Designing an antibody against a Fontibacillus phosphopantetheine attachment site

How does an antibody hold a surface that mixes acidic side chains, a lysine, nonpolar groups and exposed backbone? Each asks for a different partner, and burying a polar group without one costs energy. That was the problem posed by our target, the phosphopantetheine attachment site from Fontibacillus, whose sequence may be one domain of a larger protein.

The target sequence: MSDINKFMSILKIIMETESINFLLDNPEVDLREHGLTSIKFIQLSTLIEEAYGIVFSDLDLLFDSFCSVSKIMTMLSKYEVILN

The starting antibody variable domains: VH: QVQLQQSDAELVKPGASVKISCKASGYTFTSYFMHWVKQKPEQGLEWIGYIAPGDGRIKYNEKFKGKATLTADKSSSTAYMQLNSLTSEDSAVYFCKMAGGVYWGQGTTLTVSS VL: DIVMTQSQKFMSTSLGNRVSVTCKASQNVLSNVAWFQQKPGQSPKTLIYSASKRASGVPDRFTGSGSGTDFTLTINNVQSEDLAEYFCQQYFTSPLTFGGGTKLEIK

Structure prediction before any mutation:
């Protein structure tokens, strides 16, 4: 089991859902349509930074860049964090 | 190529302070936490804390609050750890380590001797 | 604090053998465990992260397994250069904590 379980736990907390597998199985789904607000985006990005020891630059820390699982995975790969 | 270059070994007297440096190169210094680790031959490895040079976040292991002070200089890509009120228990090798990667500094040996 | 326990401080083996180094966490840490190799006089080197993922450049004879509280580093086909001390570490929660280490001797 890899870093993806830590990410799943964070996403469950932020999205307040036990149906996280749907979002992981459909990584292009817009999280904003599933309850991700701008406040929750800030909380999500902060939890991710703490979990993986990274600091998102101001240029990367954009709501639109975190609004789907696929976008979050792309962002994490930019910081050499691989979820699998 | 990522490199973490630490300052030279220190021999100091009890009660003094020392500041150990860790100069980073080969990656974006502000994108990752920098961890500090203490190693004594008979006591293994202890996590001291981290600093996030990108935004100034710092977290200490409670055991090292008041003993260690972590700082960073973004312009020189250098992290620092100051150790205060040194005793023989502080004699150890100290490492910096980049978060999210596999890279460790070479270690700085601190000897506190009367 | 999460205590990481490596119950064997010393292990001895012969070239070509298989050895397993164990590590037990006092609480569930999911898969947030790393393994380090430290050769005499050197800094630690990361072997395994996320319990089972090999770091870049680490030979495939090193494998990690386990989740939750019980973790194992397995070294297959032990080589002379594997003479080292091996540490587990949890990074699930602060403070980050290390196992006490297991020294591998090769006869």
């Amino acid at each position: 089991m890899s870093d993806i379980n830590k990410f799943m736990s964070i996403l469950k907390i932020i999205m307040e859902t036990e149906s996280i597998n749907f979002l992981l199985d459909n990584p292009e789904v817009d999280l904003r349509e599933h309850g991700l607000t701008s406040i929750k985006f800030i909380q999500l990005s902060t939890l991710i930074e703490e979990a993986y020891g990274i600091v998102f630059s101001d240029l990367d820390l954009l709501f639109d860049s975190f609004c789907s699982v696929s976008k979050i995975m792309t962002m994490l790969s930019k910081y050499e964090v691989i979820l699998n | 190529q990522v490199q973490l270059q630490q300052s030279d070994a220190e021999l100091v007297k009890p009660g003094a302070s020392v500041k150990i440096s860790c100069k980073a190169s080969g990656y974006t210094f502000t994108s990752y936490f920098m961890h500090w680790v203490k190693q004594k031959p008979e006591q293994g490895l202890e996590w001291i804390g981290y600093i996030a040079p990108g935004d100034g976040r710092i977290k200490y292991n409670e055991k090292f609050k008041g003993k260690a002070t972590l700082t960073a200089d973004k312009s020189s890509s250098t992290a620092y750890m100051q150790l205060n009120s040194l005793t023989s228990e502080d004699s150890a090798v100290y490492f910096c380590k980049m978060a999210g990667g596999v890279y460790w500094g070479q270690g700085t040996t601190l000897t506190v001797s009367s | 604090d999460i205590v990481m326990t490596q119950s064997q401080k010393f292990m001895s083996t012969s070239l070509g053998n298989r050895v397993s180094v164990t590590c037990k966490a006092s609480q569930n840490v999911l898969s947030n465990v790393a393994w380090f190799q430290q050769k005499p006089g050197q800094s630690p080197k990361t072997l395994i992260y996320s319990a089972s993922k090999r770091a870049s450049g680490v030979p495939d004879r090193f494998t990690g397994s386990g989740s939750g509280t019980d973790f194992t580093l397995t070294i297959n086909n032990v080589q002379s250069e594997d003479l080292a001390e091996y540490f587990c570490q949890q990074y699930f929660t602060s403070p980050l904590t290390f196992g006490g280490g297991t020294k591998l001797e090769i006869k």

All structures and outcomes here came from computation, so they are plausible predictions that no experiment has checked. Residues are numbered sequentially along each chain. Each mutant was built from and compared with the best design so far, which I will call the reference.

We began with heavy-chain Phe33Ile, in CDR-H1, and predicted binding fell sharply. The phenylalanine had rested against target Glu50, Gly53 and Val55, with a backbone-to-backbone hydrogen bond to Gly53. The mutant could not be placed reliably on the target. Isoleucine is also hydrophobic, so the flat ring's shape probably mattered.

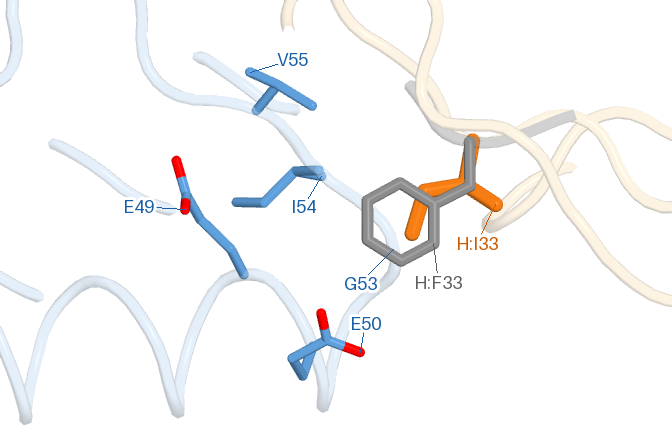
Heavy-chain Phe33Ile overlaid on the reference pose by target Glu50, Gly53 and Val55, with the old side chain gray, the new one orange and target residues blue. Each close-up shows one of several predicted models, with close polar atoms joined by dashes; the text counts only contacts that most of the models share.

The light-chain Asn32Asp mutant, in CDR-L1, was predicted to be neither a stronger nor a weaker binder. Aspartate kept the asparagine's contact with target Lys6 and added a salt bridge to it, but also lay near target Asp3. Attraction and repulsion may have cancelled, and the reference stayed.

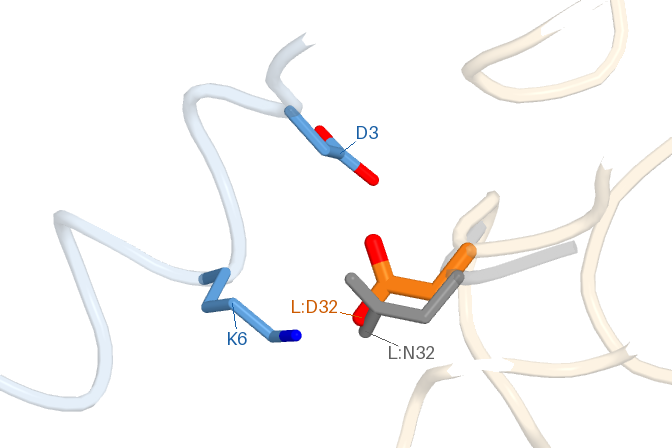
Light-chain Asn32Asp with target Asp3 and Lys6.

Heavy-chain Tyr32Asn in CDR-H1, with light-chain Tyr91Lys in CDR-L3, greatly weakened the modelled association. Heavy-chain Tyr32 had lain against target Ile54 and Tyr79 and hydrogen-bonded to the Tyr79 backbone, while the backbone of light-chain Tyr91 bonded to target Lys6. No dependable pose remained. Either losing the heavy-chain ring or placing a positive charge near Lys6 could have been responsible.

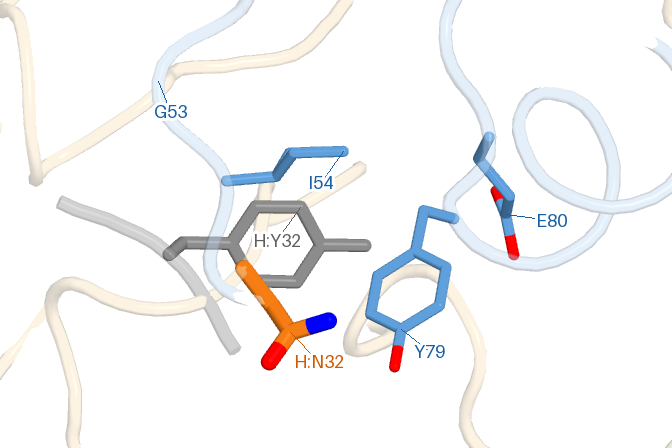
Heavy-chain Tyr32Asn with target Ile54, Tyr79 and Glu80.

With heavy-chain Tyr32Leu and light-chain Ser31Ile, in CDR-L1, expected affinity dropped steeply. Leucine offered nonpolar surface but no hydroxyl for the backbone of target Tyr79, and isoleucine added bulk where serine had only grazed target Asn5. The complex became uncertain, and the two effects could not be separated.

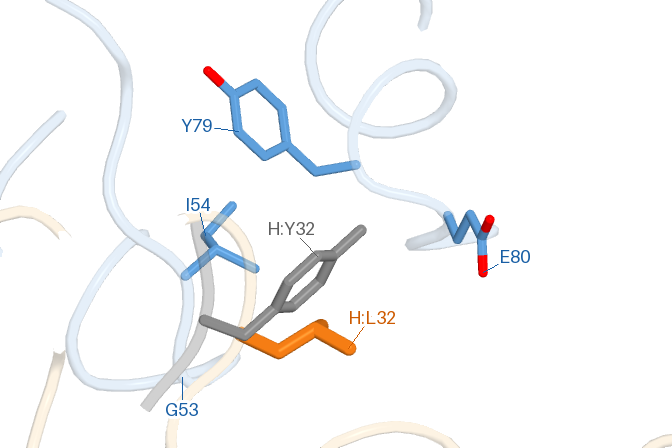
Heavy-chain Tyr32Leu overlaid on the reference pose by target Ile54 and Tyr79.

For heavy-chain Ala99Tyr in CDR-H3, paired with light-chain Ser31Asn, the prediction was a large loss. The alanine had sat against target Gly53, and the serine at the edge near target Asn5. Tyrosine may have been too long for that spot, but with two changes and no trustworthy pose, this remained a guess.

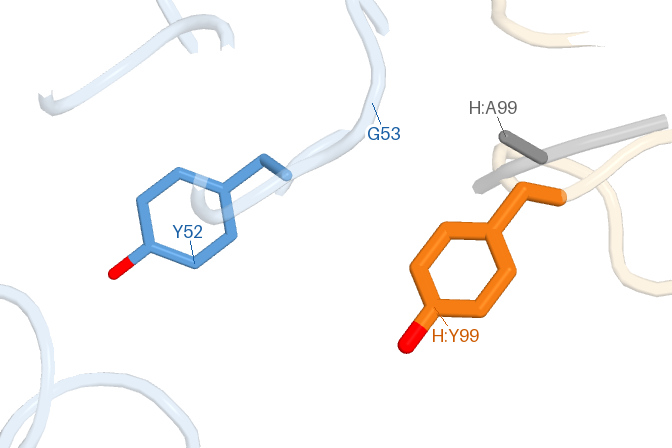
Heavy-chain Ala99Tyr overlaid on the reference pose by target Tyr52 and Gly53.

Heavy-chain Tyr50Arg in CDR-H2, with light-chain Asn32Asp, gave a far looser predicted grip and no settled pose. The aspartate near target Lys6 had been harmless alone, so suspicion fell on the arginine. The tyrosine had hydrogen-bonded to target Glu50, and a complementary charge was apparently no substitute for a rigid ring holding a hydroxyl in place.

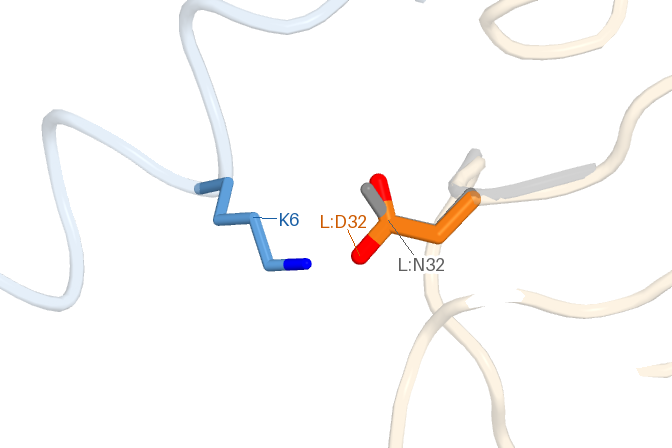
Light-chain Asn32Asp overlaid on the reference pose by target Lys6.

After light-chain Ser50Val, in CDR-L2, computed binding was much reduced. The serine had hydrogen-bonded to target Asp3, and the mutant found no convincing position. Valine cannot make that side-chain bond and would put a branched, greasy group beside a carboxylate, which plausibly explains the loss.

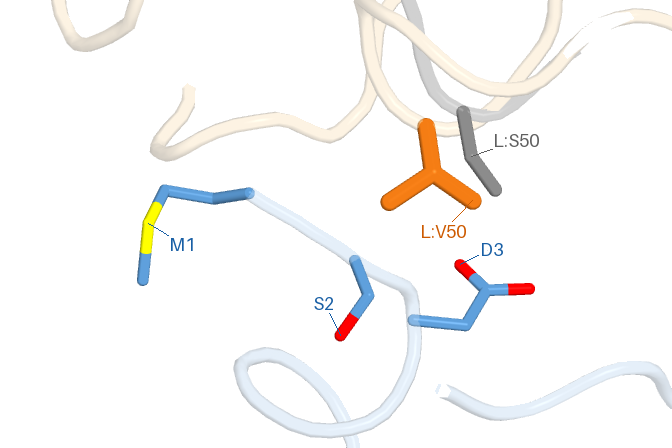
Light-chain Ser50Val with target Met1, Ser2 and Asp3.

The mutant combining heavy-chain Tyr32Leu and light-chain Ser50Phe was, by prediction, much the weaker binder. It gave up the hydroxyls that had served the backbone of target Tyr79 and the side chain of target Asp3, and its pose was unresolved. Either loss might have sufficed.

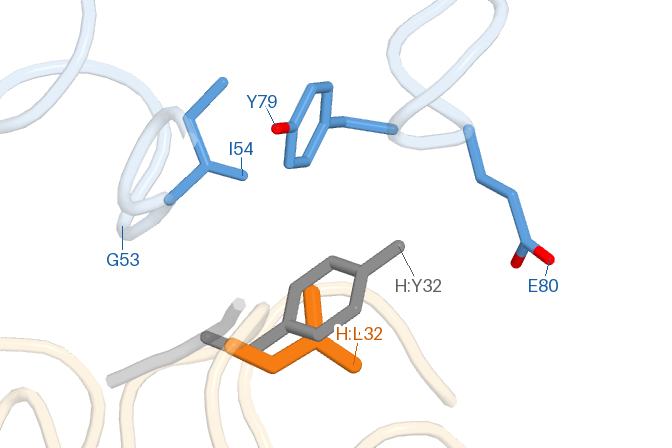
Heavy-chain Tyr32Leu overlaid on the reference pose by target Gly53, Ile54 and Tyr79.

Heavy-chain Ala52Phe, in CDR-H2, severely weakened the predicted association. The alanine had just brushed target Val55, and with phenylalanine no reliable complex emerged. A light contact need not mean spare room, and the ring may have crowded the target or its own loop.

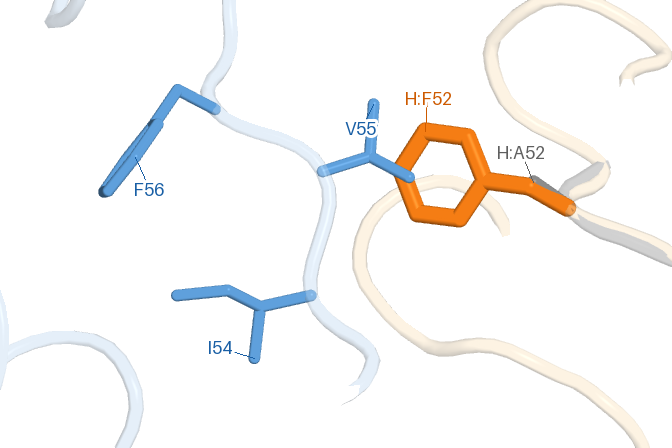
Heavy-chain Ala52Phe overlaid on the reference pose by target Ile54, Val55 and Phe56.

With heavy-chain Gly100Asn in CDR-H3 and light-chain Phe92Leu in CDR-L3, affinity was expected to increase. Glycine had hardly reached target Tyr52, whereas asparagine lay against it and hydrogen-bonded to its backbone. The leucine, like the phenylalanine, only skimmed target Lys6. The amide was thus the likelier contributor, though it was not tested alone. This mutant became the reference.

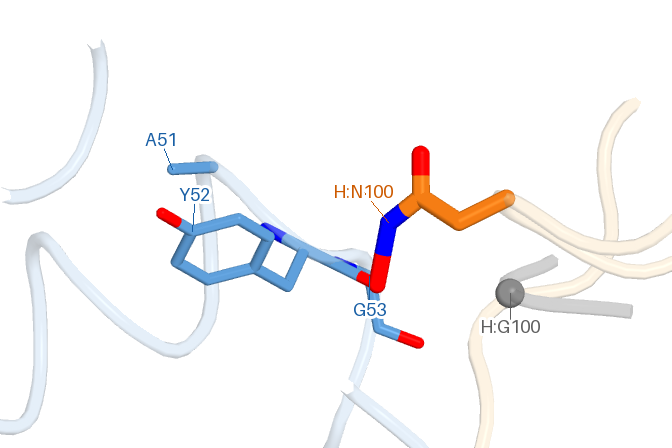
Heavy-chain Gly100Asn with target Ala51, Tyr52 and Gly53.

For heavy-chain Ala99His with light-chain Thr93Ser, in CDR-L3, the computed verdict was essentially no change. Histidine met target Gly53 as alanine had, and neither threonine nor serine engaged the target steadily. Heavy-chain Phe33 lost a contact with target Ile54. The imidazole seemed to fit without adding anything, and neither change was kept.

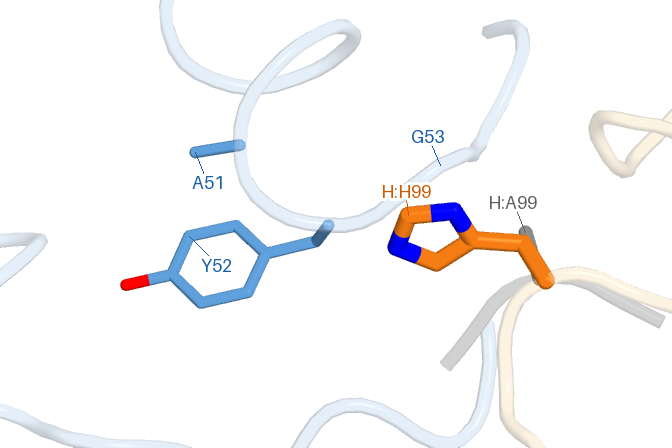
Heavy-chain Ala99His with target Ala51, Tyr52 and Gly53.

Heavy-chain Gly101Tyr in CDR-H3, with light-chain Ser31Asn, left the modelled grip much looser. Neither glycine nor tyrosine held a steady target contact. The asparagine reached target Ser2 and bonded to its backbone, where serine had made no lasting contact. However, heavy-chain Tyr50 lost its hydrogen bond to target Glu50, and light-chain Tyr91 its backbone bond to target Lys6. A gain at the rim apparently came with a disturbance of the wider interface.

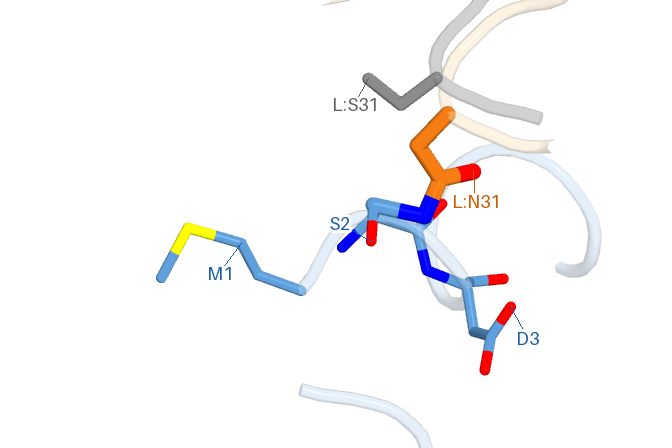
Light-chain Ser31Asn with target Met1, Ser2 and Asp3.

When heavy-chain Gly101Tyr was paired with light-chain Lys53Tyr, in CDR-L2, predicted binding was greatly reduced. The lysine had leaned on target Asn84, and the mutant had no credible pose. Both losing mutants with Gly101Tyr hinted that CDR-H3 needed glycine's small size or flexibility there, although the change was never isolated.

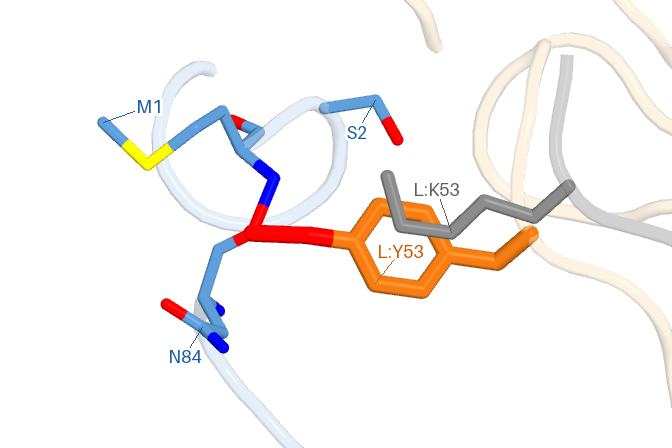
Light-chain Lys53Tyr with target Met1, Ser2 and Asn84.

The mutant carrying heavy-chain Thr30Ala in CDR-H1 and light-chain Ser31Ile was computed to be a far weaker binder. The threonine had only glanced off target Val55, and the serine had no steady partner. Such marginal contacts did not explain why the pose became unreliable.

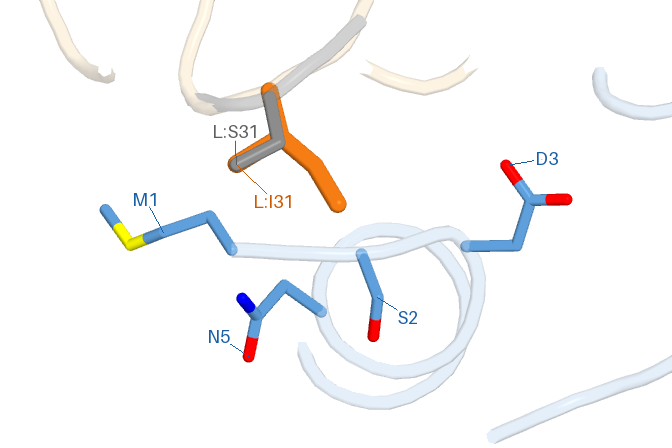
Light-chain Ser31Ile overlaid on the reference pose by target Ser2, Asp3 and Asn5.

Heavy-chain Tyr32Asp with light-chain Tyr91Asn strongly weakened the predicted association, leaving no well-defined complex. The light-chain tyrosine had bonded to target Lys6 through backbone, which asparagine could in principle preserve. The heavy-chain change looked costlier, since a short carboxylate could hardly cover target Ile54 or reach the Tyr79 backbone as the tyrosine had.

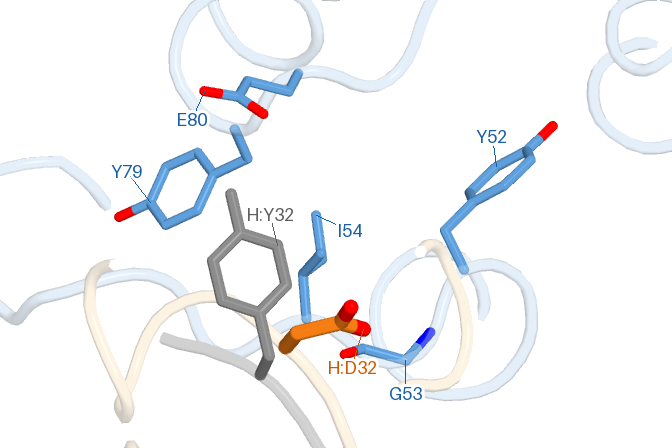
Heavy-chain Tyr32Asp overlaid on the reference pose by target Ile54, Tyr79 and Glu80.

With light-chain Tyr91Asp alone, expected affinity rose. Aspartate kept the backbone hydrogen bond to target Lys6 and added a salt bridge to it. Elsewhere, heavy-chain Asn100 gained a bond to the backbone of target Tyr79, while heavy-chain Phe33 lost touch with target Ile54. Unlike the aspartate at light-chain position 32, this one showed no close approach to target Asp3, which may be why its charge paid off. It became the reference.

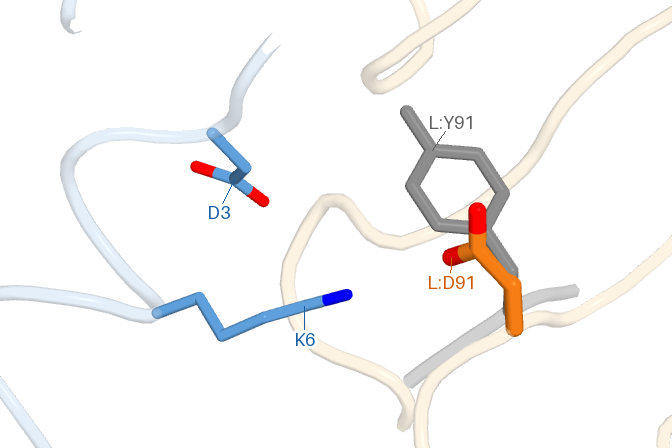
Light-chain Tyr91Asp with target Asp3 and Lys6.

For heavy-chain Tyr32Lys with light-chain Leu30Ile, in CDR-L1, the prediction was a heavy loss. Lysine kept the bond to the backbone of target Tyr79 and formed a salt bridge with target Glu80, but lost the ring's packing against Ile54 and Tyr79. Isoleucine, like leucine, only grazed target Ser9. The hydrogen bonds from heavy-chain Tyr50 to target Glu50 and from heavy-chain Asn100 to target Tyr79 also disappeared. A new ion pair seemed poor compensation for aromatic packing.

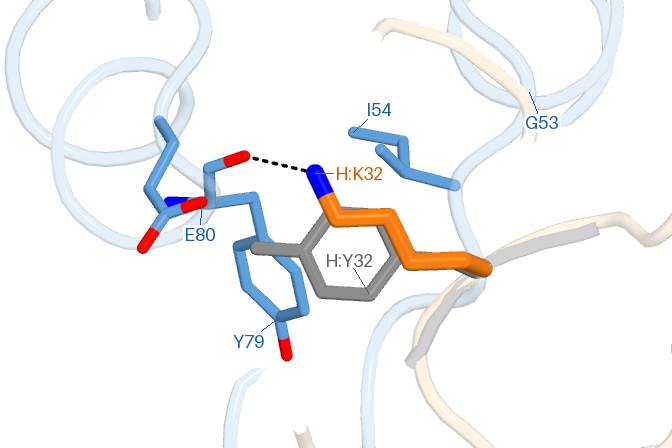
Heavy-chain Tyr32Lys with target Ile54, Tyr79 and Glu80.

Heavy-chain Ala99His with light-chain Pro95Ser, in CDR-L3, gave a far tighter predicted grip. Histidine now lay against target Tyr52 as well as Gly53, and serine lightly touched target Glu50, which proline had not engaged. Heavy-chain Phe33 regained target Ile54, heavy-chain Tyr50 settled against target Glu50, and light-chain Leu30 met target Lys6. This came despite the loss of salt bridges from heavy-chain Arg57 to target Glu50 and from light-chain Asp91 to target Lys6. Since the histidine had been in a neutral mutant earlier, it may have needed the new background, or removing proline may have let CDR-L3 settle differently. Both changes were kept.

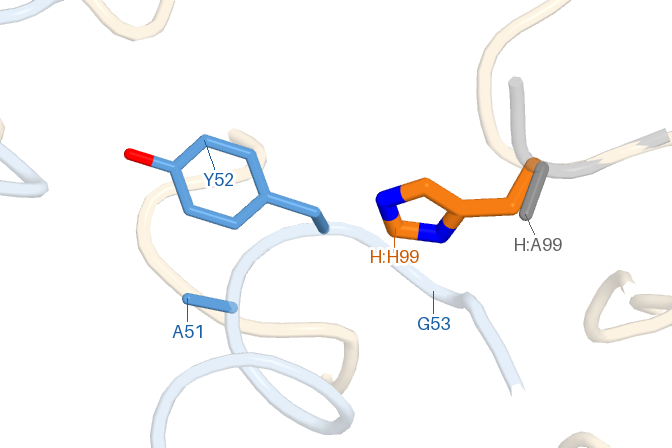
Heavy-chain Ala99His with target Ala51, Tyr52 and Gly53.

That mutant was the best overall, with a confidently modelled interface and much better predicted binding than the start. It carried heavy-chain Ala99His and Gly100Asn, and light-chain Tyr91Asp, Phe92Leu and Pro95Ser.

The final sequences: VH: QVQLQQSDAELVKPGASVKISCKASGYTFTSYFMHWVKQKPEQGLEWIGYIAPGDGRIKYNEKFKGKATLTADKSSSTAYMQLNSLTSEDSAVYFCKMHNGVYWGQGTTLTVSS VL: DIVMTQSQKFMSTSLGNRVSVTCKASQNVLSNVAWFQQKPGQSPKTLIYSASKRASGVPDRFTGSGSGTDFTLTINNVQSEDLAEYFCQQDLTSSLTFGGGTKLEIK

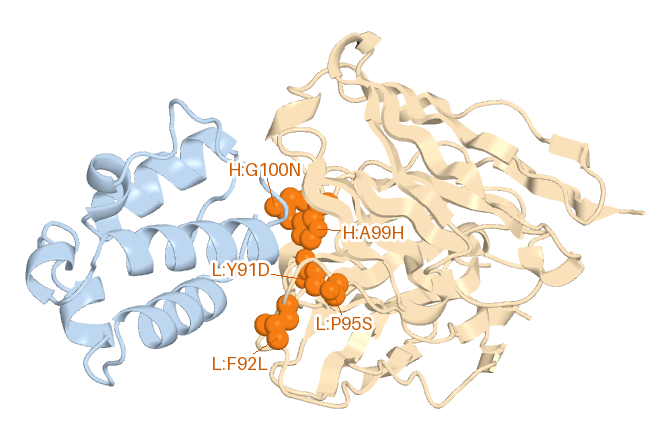
The final complex, with the target pale blue, the binder pale orange and side chains differing from the start as orange spheres.

So what did this target want? The predictions favored aromatic packing and backbone hydrogen bonds along target residues 50 to 55 and at Tyr79. On the heavy chain, that meant Phe33 over Gly53, Tyr32 against Ile54 and Tyr79, Ser31 pairing backbones with Val55, Tyr50 bonding to Glu50, and Arg57 opposite Glu49. Histidine at heavy-chain 99 and asparagine at 100 suited the region by target Tyr52, though each succeeded only alongside another change.

On the light chain, the predictions favored polar partners for target Lys6, namely Asn32 and Asp91, and the small, polar Ser50, which had initially bonded to target Asp3. They also favored serine at light-chain 95, in a loop whose Ser94 ended up hydrogen-bonded to the backbone of target Glu50.

They disfavored replacing the heavy-chain rings at 32, 33 and 50, adding bulk at heavy-chain 52 or 101, and putting greasy side chains at light-chain 31 or 50, although several of these warnings rested on paired changes. A new salt bridge was no guarantee of better predicted binding, and the largest gain came with broader packing even as salt bridges were lost.